# Mutating a nanobody against a PRC-barrel domain protein

The target was a PRC-barrel domain-containing protein from Methanobacteriales, and the binder was a nanobody (VHH).

Target sequence: MRIVEEMVGKEVLDSSAKVIGKVKDVEVDIESQAIESLVLGKGGISEGLGLSKGETIVPYEMVKKIGDKILLKGPEE

Starting design: QVQLQESGGGLVQAGGSLRLSCAASGRTDILNFMGWFRQAPGKEREFVAAVFRSRDRTYYADSVKGRFTISRDNAKNTVFLQMNSLKPEDTAVYYCAGIEGYIFPLGDSSVDYWGKGTQVTVSS

This is the structural model for those sequences.
């Protein structure tokens, strides 16, 4: 149960290595016990100061690799 | 190109229910999210609910969680919004939205296709 340590705060990159945002939260379906999606924010400090913009939903099936950063699949992967 | 057509709006008393429908036609296979936004007079259009592909992955704005349910009938390319326990604050034009992207920034600029909108009015 180390989702916060493994995911929250990591940068998320699309398949072109463009930074999409940082993981703010993780949605889990309790009944299936599976991660459903990542919720991204624009950045830590700007969100804490009211300068942040809306959230971004990333379906978990779009995650390709989790390392120091989270890499997303391309459209056809 | 995709065309979206909403139906099911109307006038209802507070505490009542309505069911909105959105029929999609054209290249509907390119839509990864379908959902609903709404716009009350004098306010910005805001996210209400979305469903990802044909899965039961659904997403809701905090203001409607527990009251609204989104569902999708892929055989008919139709998305439904069941709205229960309606409040006067739910009064708005409800727009069907289609999103081609595999990720969904929660803002109206991320929407690729809009319906014409259907009016929902909740009287006190």
């Amino acid at each position: 149960m180390r989702i916060v340590e493994e995911m929250v705060g990591k940068e998320v990159l699309d398949s072109s290595a463009k930074v999409i945002g940082k993981v703010k939260d993780v949605e889990v379906d309790i009944e299936s016990q599976a991660i459903e999606s990542l919720v991204l924010g624009k950045g830590g400090i700007s969100e804490g100061l009211g300068l942040s913009k809306g959230e971004t939903i990333v379906p978990y099936e779009m995650v390709k690799k989790i390392g120091d950063k989270i890499l997303l699949k391309g459209p056809e992967e | 190109q995709v065309q979206l057509q909403e139906s099911g709006g109307g006038l209802v008393q507070a505490g009542g229910s309505l069911r909105l429908s959105c029929a999609a036609s054209g290249r509907t296979d390119i839509l990864n999210f379908m959902g609903w936004f709404r716009q009350a007079p004098g306010k910005e259009r805001e996210f209400v609910a979305a469903v990802f592909r044909s899965r039961d992955r659904t997403y809701y704005a905090d203001s409607v969680k527990g009251r609204f349910t989104i569902s999708r009938d892929n055989a008919k390319n139709t998305v439904f919004l069941q709205m229960n326990s309606l409040k006067p604050e739910d009064t708005a034009v409800y727009y069907c939205a289609g999103i081609e992207g595999y990720i969904f920034p929660l803002g109206d600029s991320s929407v690729d296709y809009w319906g014409k909108g259907t009016q929902v009015t909740v009287s006190s």

Residues are numbered sequentially along each chain, not by an antibody scheme. All structures and binding changes here were computed, and none was measured.

The starting design sat across the target strand that runs from T56 to P59. In CDR3, F104 and L106 made backbone hydrogen bonds with target I57 and E55, while I103 lay against target I20, T56 and V58. In CDR2, R55 formed a salt bridge with target E61. Each mutant was built on and compared with the reference, the best design up to that point.

## F52Y

F52 in CDR2 rested against target P59 and E61. Tyrosine here was predicted to strengthen binding, and the mutant became the reference. The ring kept both contacts and added a hydrogen bond to target E61, probably because its hydroxyl suits the carboxylate. Binder R57 also gained a salt bridge to that glutamate.

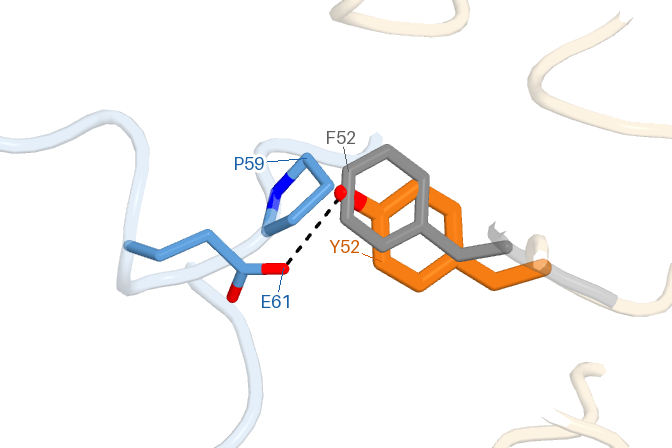
F52Y beside target P59 and E61, with the old side chain gray, the new one orange and target residues blue. The close-ups each come from a single predicted structure, whose polar contacts are dashed; the text follows the consensus of the predictions, so the two can differ.

## Y52R, Y59F and Y102I

Y52 bonded to target E61, Y59 to target S37, and Y102 in CDR3 to the backbone of target P75. Replacing all three was predicted to weaken binding greatly. The mutant could not be placed reliably, and the loss of three tyrosine hydroxyls was one possible cause.

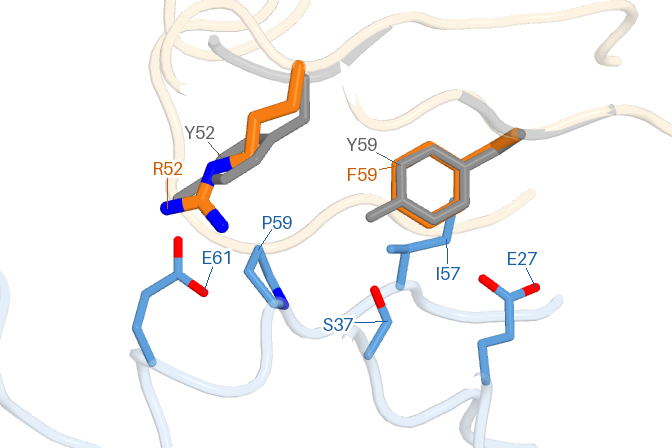
Y59F and Y52R, overlaid on the reference pose, with target E27, S37, I57, P59 and E61.

## F104L and P105A

In CDR3, F104 contacted target I57 and bonded to its backbone, and P105 lay on target T56. Predicted binding weakened. L104 preserved both interactions, but A105 only grazed target E55 and T56. Smaller side chains or a looser loop may have been responsible.

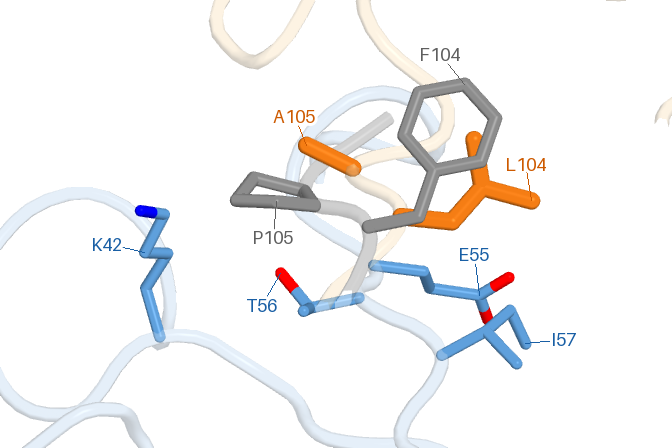
F104L and P105A with target K42, E55, T56 and I57.

## P105R

P105, resting on target T56, was next changed alone. Arginine was predicted to weaken binding sharply and left no dependable binding mode. A long, charged side chain probably fit poorly here, close to target K42 and K53.

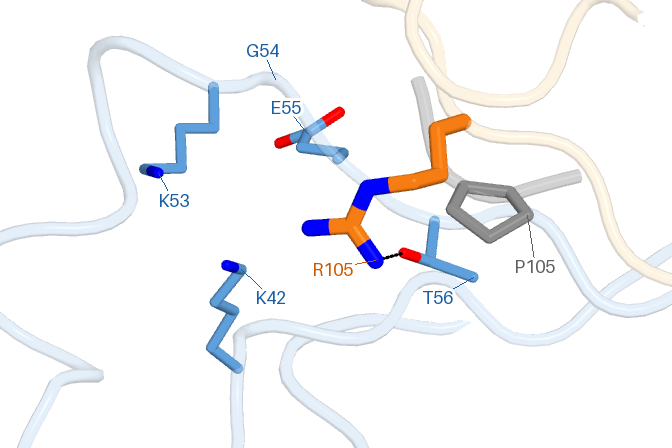
P105R with target K42, K53, G54, E55 and T56.

## F33Y, R53L and G101N

F33 in CDR1 touched target I57 and P59, whereas R53 (CDR2) and G101 (CDR3) had no lasting target contact. Together the mutations were predicted to strengthen binding, and all were carried forward. Y33 only brushed the target, and L53 and N101 stayed clear. Elsewhere, I103 reached target L72 while leaving T56, and R57 gained a salt bridge to target E36. The benefit may have been indirect and could not be assigned to one mutation.

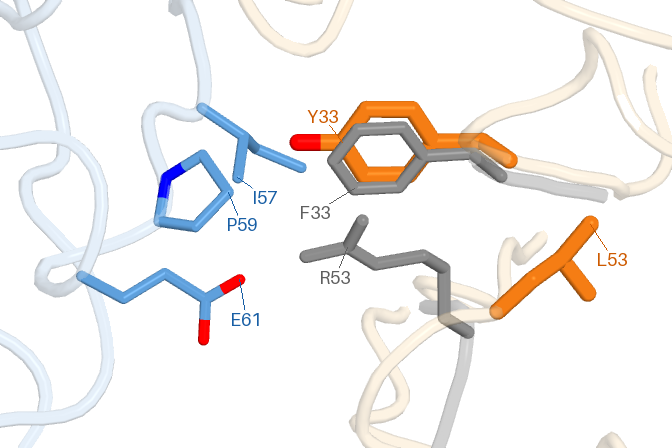
F33Y and R53L with target I57, P59 and E61.

## Y33W, Y102P and L106P

Y33 skimmed target I57 and P59, and Y102 contacted target P59, M62 and the K73 backbone. L106 lay against target L51, E55 and I57. The combination was predicted to weaken binding severely, and the pose shifted. W33 met target I57, P102 kept only target M62, and P106 lost contact. Proline lacks an amide hydrogen, which may explain the loss of the backbone bond to target E55.

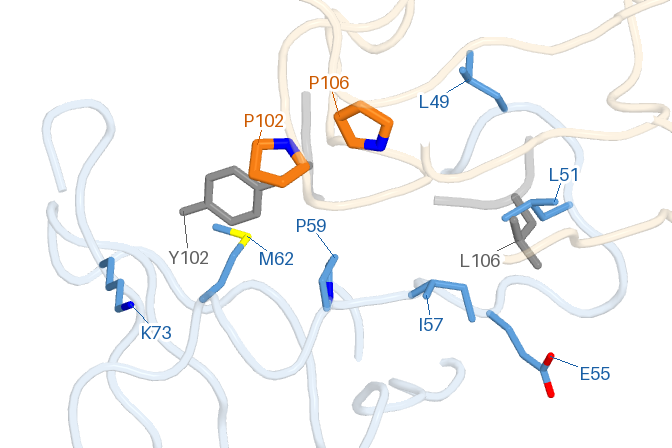
Y102P and L106P with target L49, L51, E55, I57, P59, M62 and K73.

## Y52F and L106M

Y52 bonded to target E61, and L106 nestled against target L51 and I57. Modelled binding became far weaker, with no credible placement. Phenylalanine at 52 had allowed a pose in the starting design, so the more flexible methionine may have contributed.

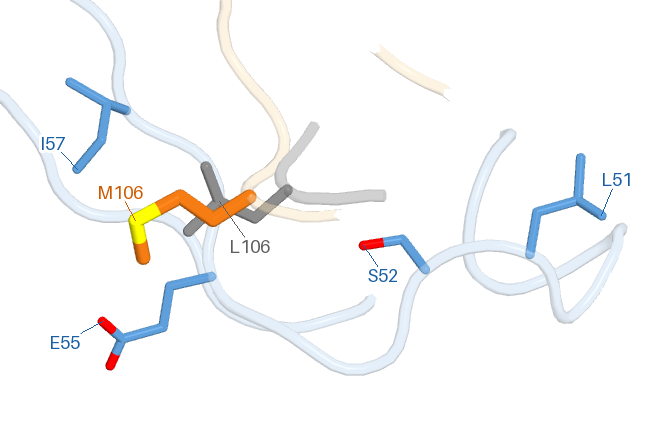
L106M with target L51, S52, E55 and I57.

## Y52F, R55K and R57S

In CDR2, Y52 and R55 both engaged target E61, and R57 formed a salt bridge with target E36. This mutant was predicted to weaken binding. F52 retained only target P59, K55 hardly reached target E61, and S57 hydrogen-bonded to target E36. Losing both polar links to the target's E61 was a likely cost.

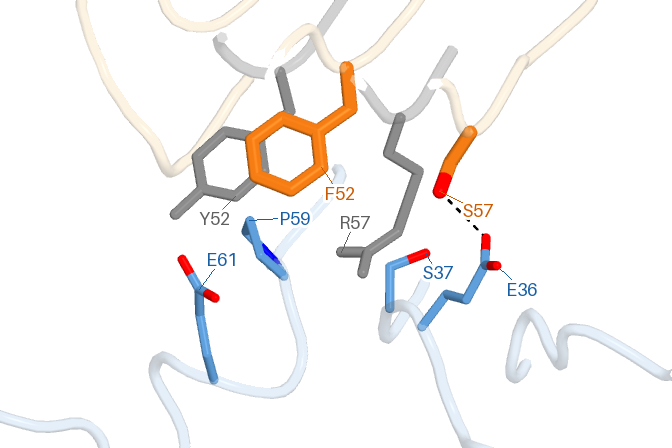
R57S and Y52F with target E36, S37, P59 and E61.

## R55H, Y59R and Y102F

R55 paired with target E61, Y59 covered target E27, S37, L51 and I57, and Y102 bonded to the target K73 backbone. A large weakening of binding was predicted, and no trustworthy pose emerged. Histidine is shorter than arginine and mostly uncharged, and the other mutations each removed a hydroxyl, so any could have mattered.

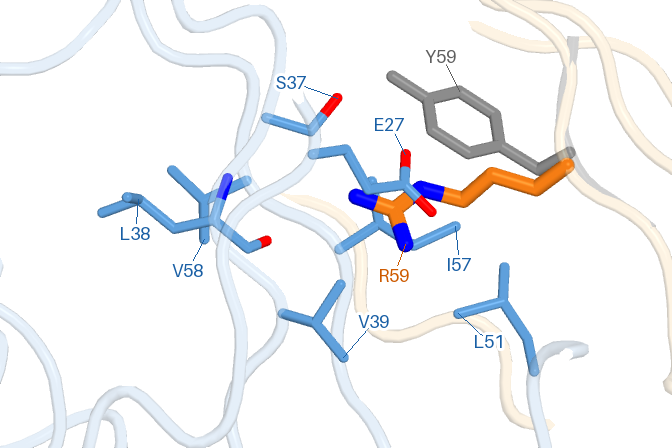
Y59R, overlaid on the reference pose, with target E27, S37, L38, V39, L51, I57 and V58.

## Y52H and Y59I

These CDR2 tyrosines lay on target P59 and I57, respectively, and bonded to target E61 and S37. Their replacement was predicted to weaken binding markedly, leaving the placement uncertain. The shorter side chains probably could not combine the same packing and polar reach.

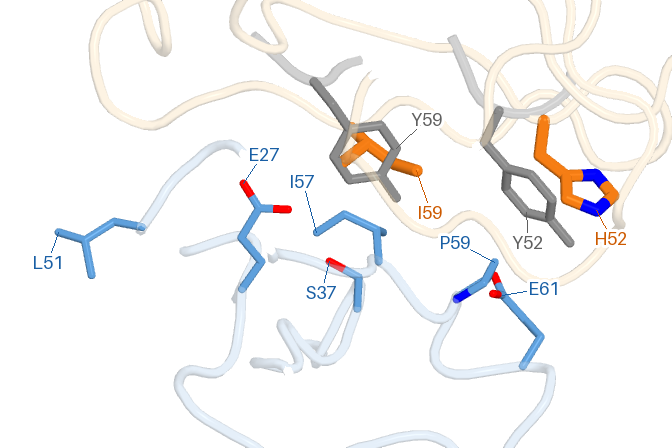
Y59I and Y52H with target E27, S37, L51, I57, P59 and E61.

## R57S and G107H

R57 held target E36 through a salt bridge and a backbone hydrogen bond, while G107 in CDR3 had no stable contact. The pair was predicted to strengthen binding and entered the reference. S57 made a hydrogen bond to target E36, and H107 stayed off the target. The salt bridge thus appeared dispensable, but the contacts did not explain the gain.

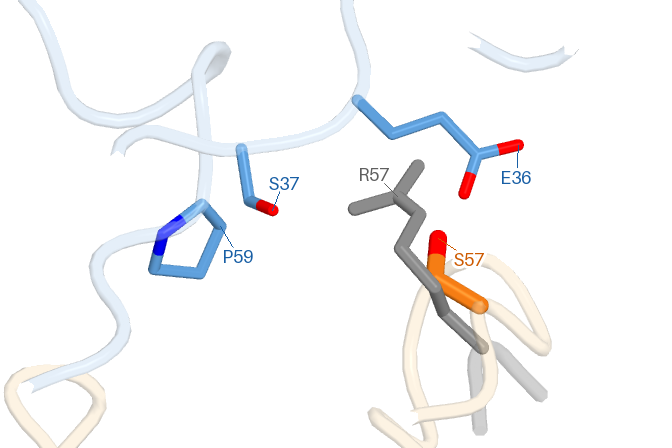
R57S with target E36, S37 and P59.

## P105T and D108E

P105 sat on target T56, and nearby D108 made no persistent contact. Predicted binding was essentially unchanged, so the reference stood. T105 bonded to target T56 and touched target K53, while E108 remained free. Lost contacts, including that of L106 with target L51, may have offset these gains.

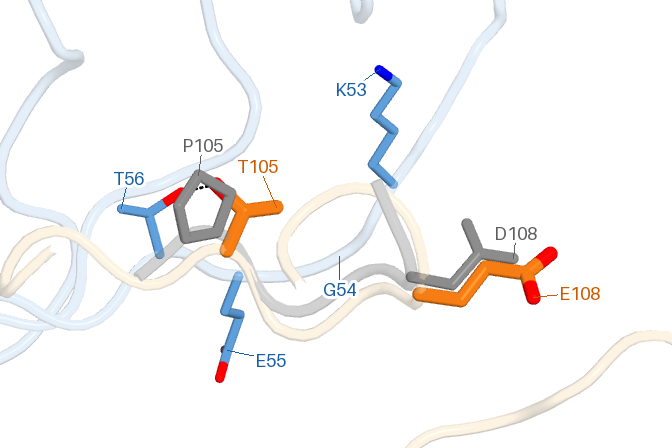
P105T and D108E with target K53, G54, E55 and T56.

## Y102P, P105T and S109D

Y102 contacted target V58, P59, M62 and K73, P105 touched target T56, and S109 in CDR3 had no regular partner. Little change in binding was predicted. P102 kept only target M62, T105 bonded to target T56, and D109 stayed unengaged. This tolerance suggested that Y102P alone had not caused the earlier predicted loss with Y33W and L106P.

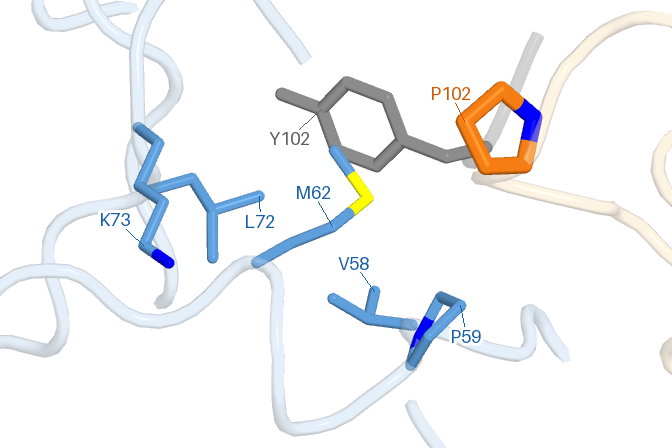
Y102P with target V58, P59, M62, L72 and K73.

## Y59D and L106F

Y59 and L106 both leaned on target L51 and I57. The mutations were predicted to weaken binding drastically, and no convincing complex formed. Aspartate may have been repelled by target E27, and phenylalanine may have crowded the shared hydrophobic patch.

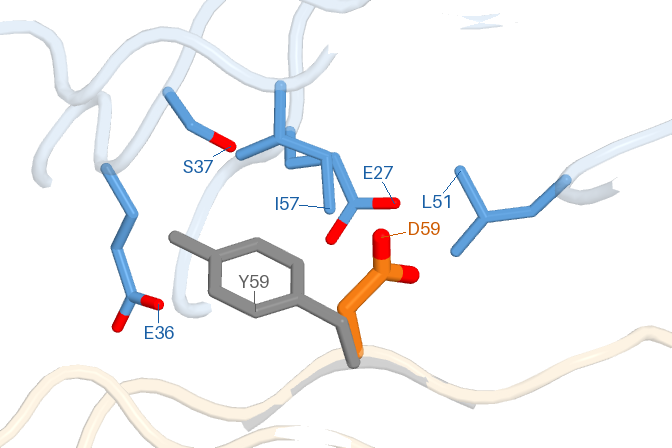
Y59D with target E27, E36, S37, L51 and I57.

## P105T

The proline against target T56 was replaced on its own. This left predicted binding about level. T105 touched target G54 and bonded to target T56, suggesting that a compact polar residue could substitute for the ring.

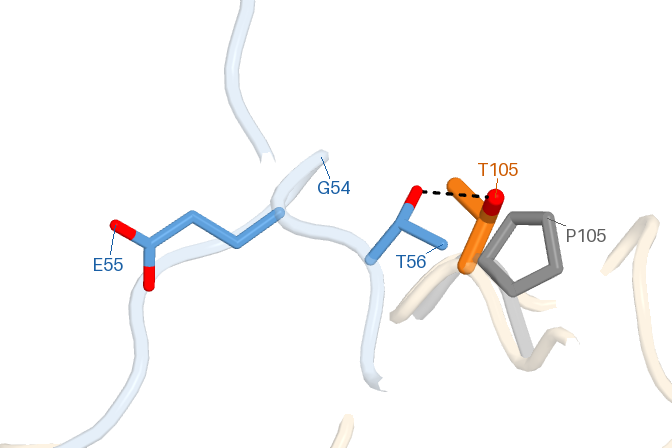
P105T with target G54, E55 and T56.

## S54P and P105T

S54 in CDR2 lightly touched target E61, and P105 lay on target T56. No appreciable change in binding was predicted. P54 remained just as peripheral, which probably explained its tolerance, and T105 again bonded to target T56.

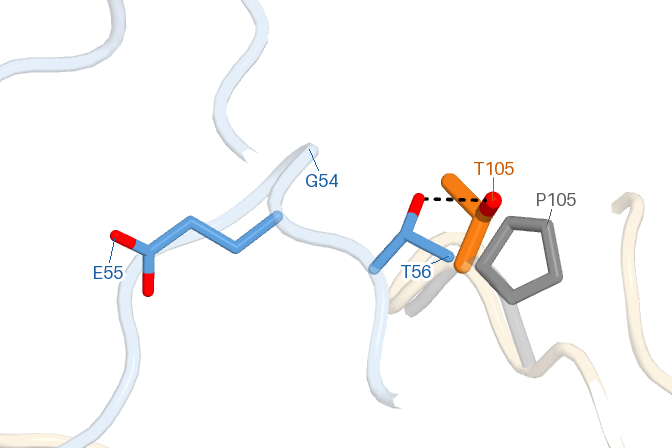
P105T with target G54, E55 and T56.

## Y52M and R55Y

Y52 and R55 held target E61 by a hydrogen bond and a salt bridge. Computed binding weakened steeply, and the pose could not be established. Methionine lacks the hydroxyl and tyrosine lacks the charge, so the glutamate probably lost both partners.

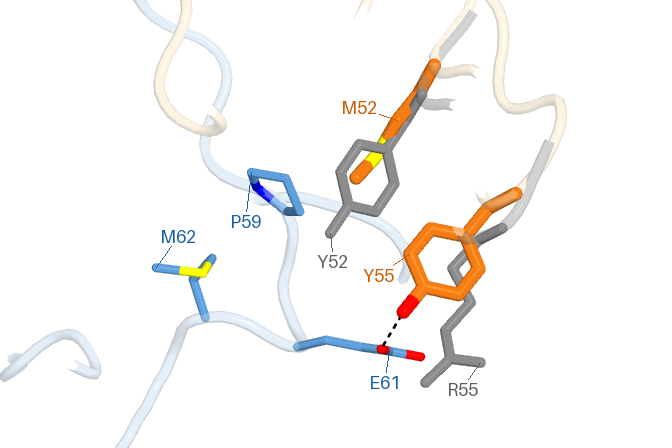
Y52M and R55Y with target P59, E61 and M62.

## P105T and S109D

P105 contacted target T56, while S109 lay off the interface. Binding was predicted to stay about the same. T105 bonded to target T56, and D109 found no partner. The similar result with Y102P included implied that the Y102 side chain contributed little in this background.

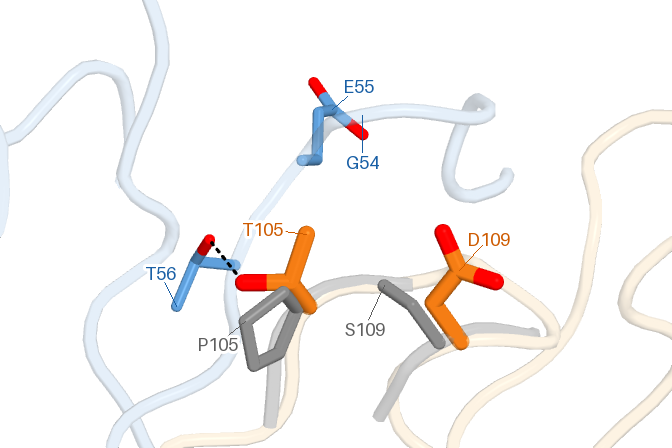
P105T and S109D with target G54, E55 and T56.

## The final design

The best design was the R57S and G107H mutant, which also carried F33Y, F52Y, R53L and G101N. It was predicted to bind far more strongly than the starting design, with moderate confidence in the modelled interface.

Final sequence: QVQLQESGGGLVQAGGSLRLSCAASGRTDILNYMGWFRQAPGKEREFVAAVYLSRDSTYYADSVKGRFTISRDNAKNTVFLQMNSLKPEDTAVYYCAGIENYIFPLHDSSVDYWGKGTQVTVSS

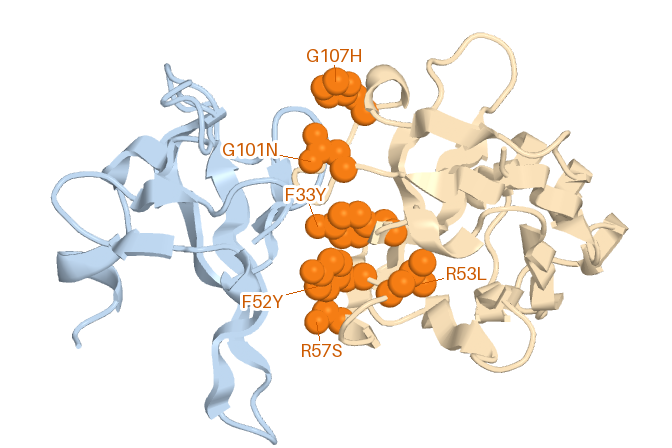
The final complex, with the target pale blue, the binder pale orange and side chains that differ from the start as orange spheres.

## What this target wants from a binder

The predictions favored two partners for target E61: tyrosine at binder position 52, whose ring also covered target P59, and arginine at 55. F52Y was the only gain isolated to one mutation. They also favored tyrosine at 59 and leucine at 106 over target L51 and I57, with the tyrosine bonding to target S37. Every mutant that replaced Y52, R55, Y59 or L106 had weaker predicted binding, although each carried several mutations.

In CDR3, the favored designs kept backbone bonds from F104 and L106 to the target strand. They also kept the hydrophobic I103, never varied, against target I20, V58 and L72. Position 105 suited a compact proline or threonine, serine sufficed at 57, and 54, 102, 108 and 109 tolerated the changes made alongside P105T. The predictions argued against arginine at 105, the F104L and P105A pair, and combinations that put proline at 106 or stripped target E61 of its polar partners.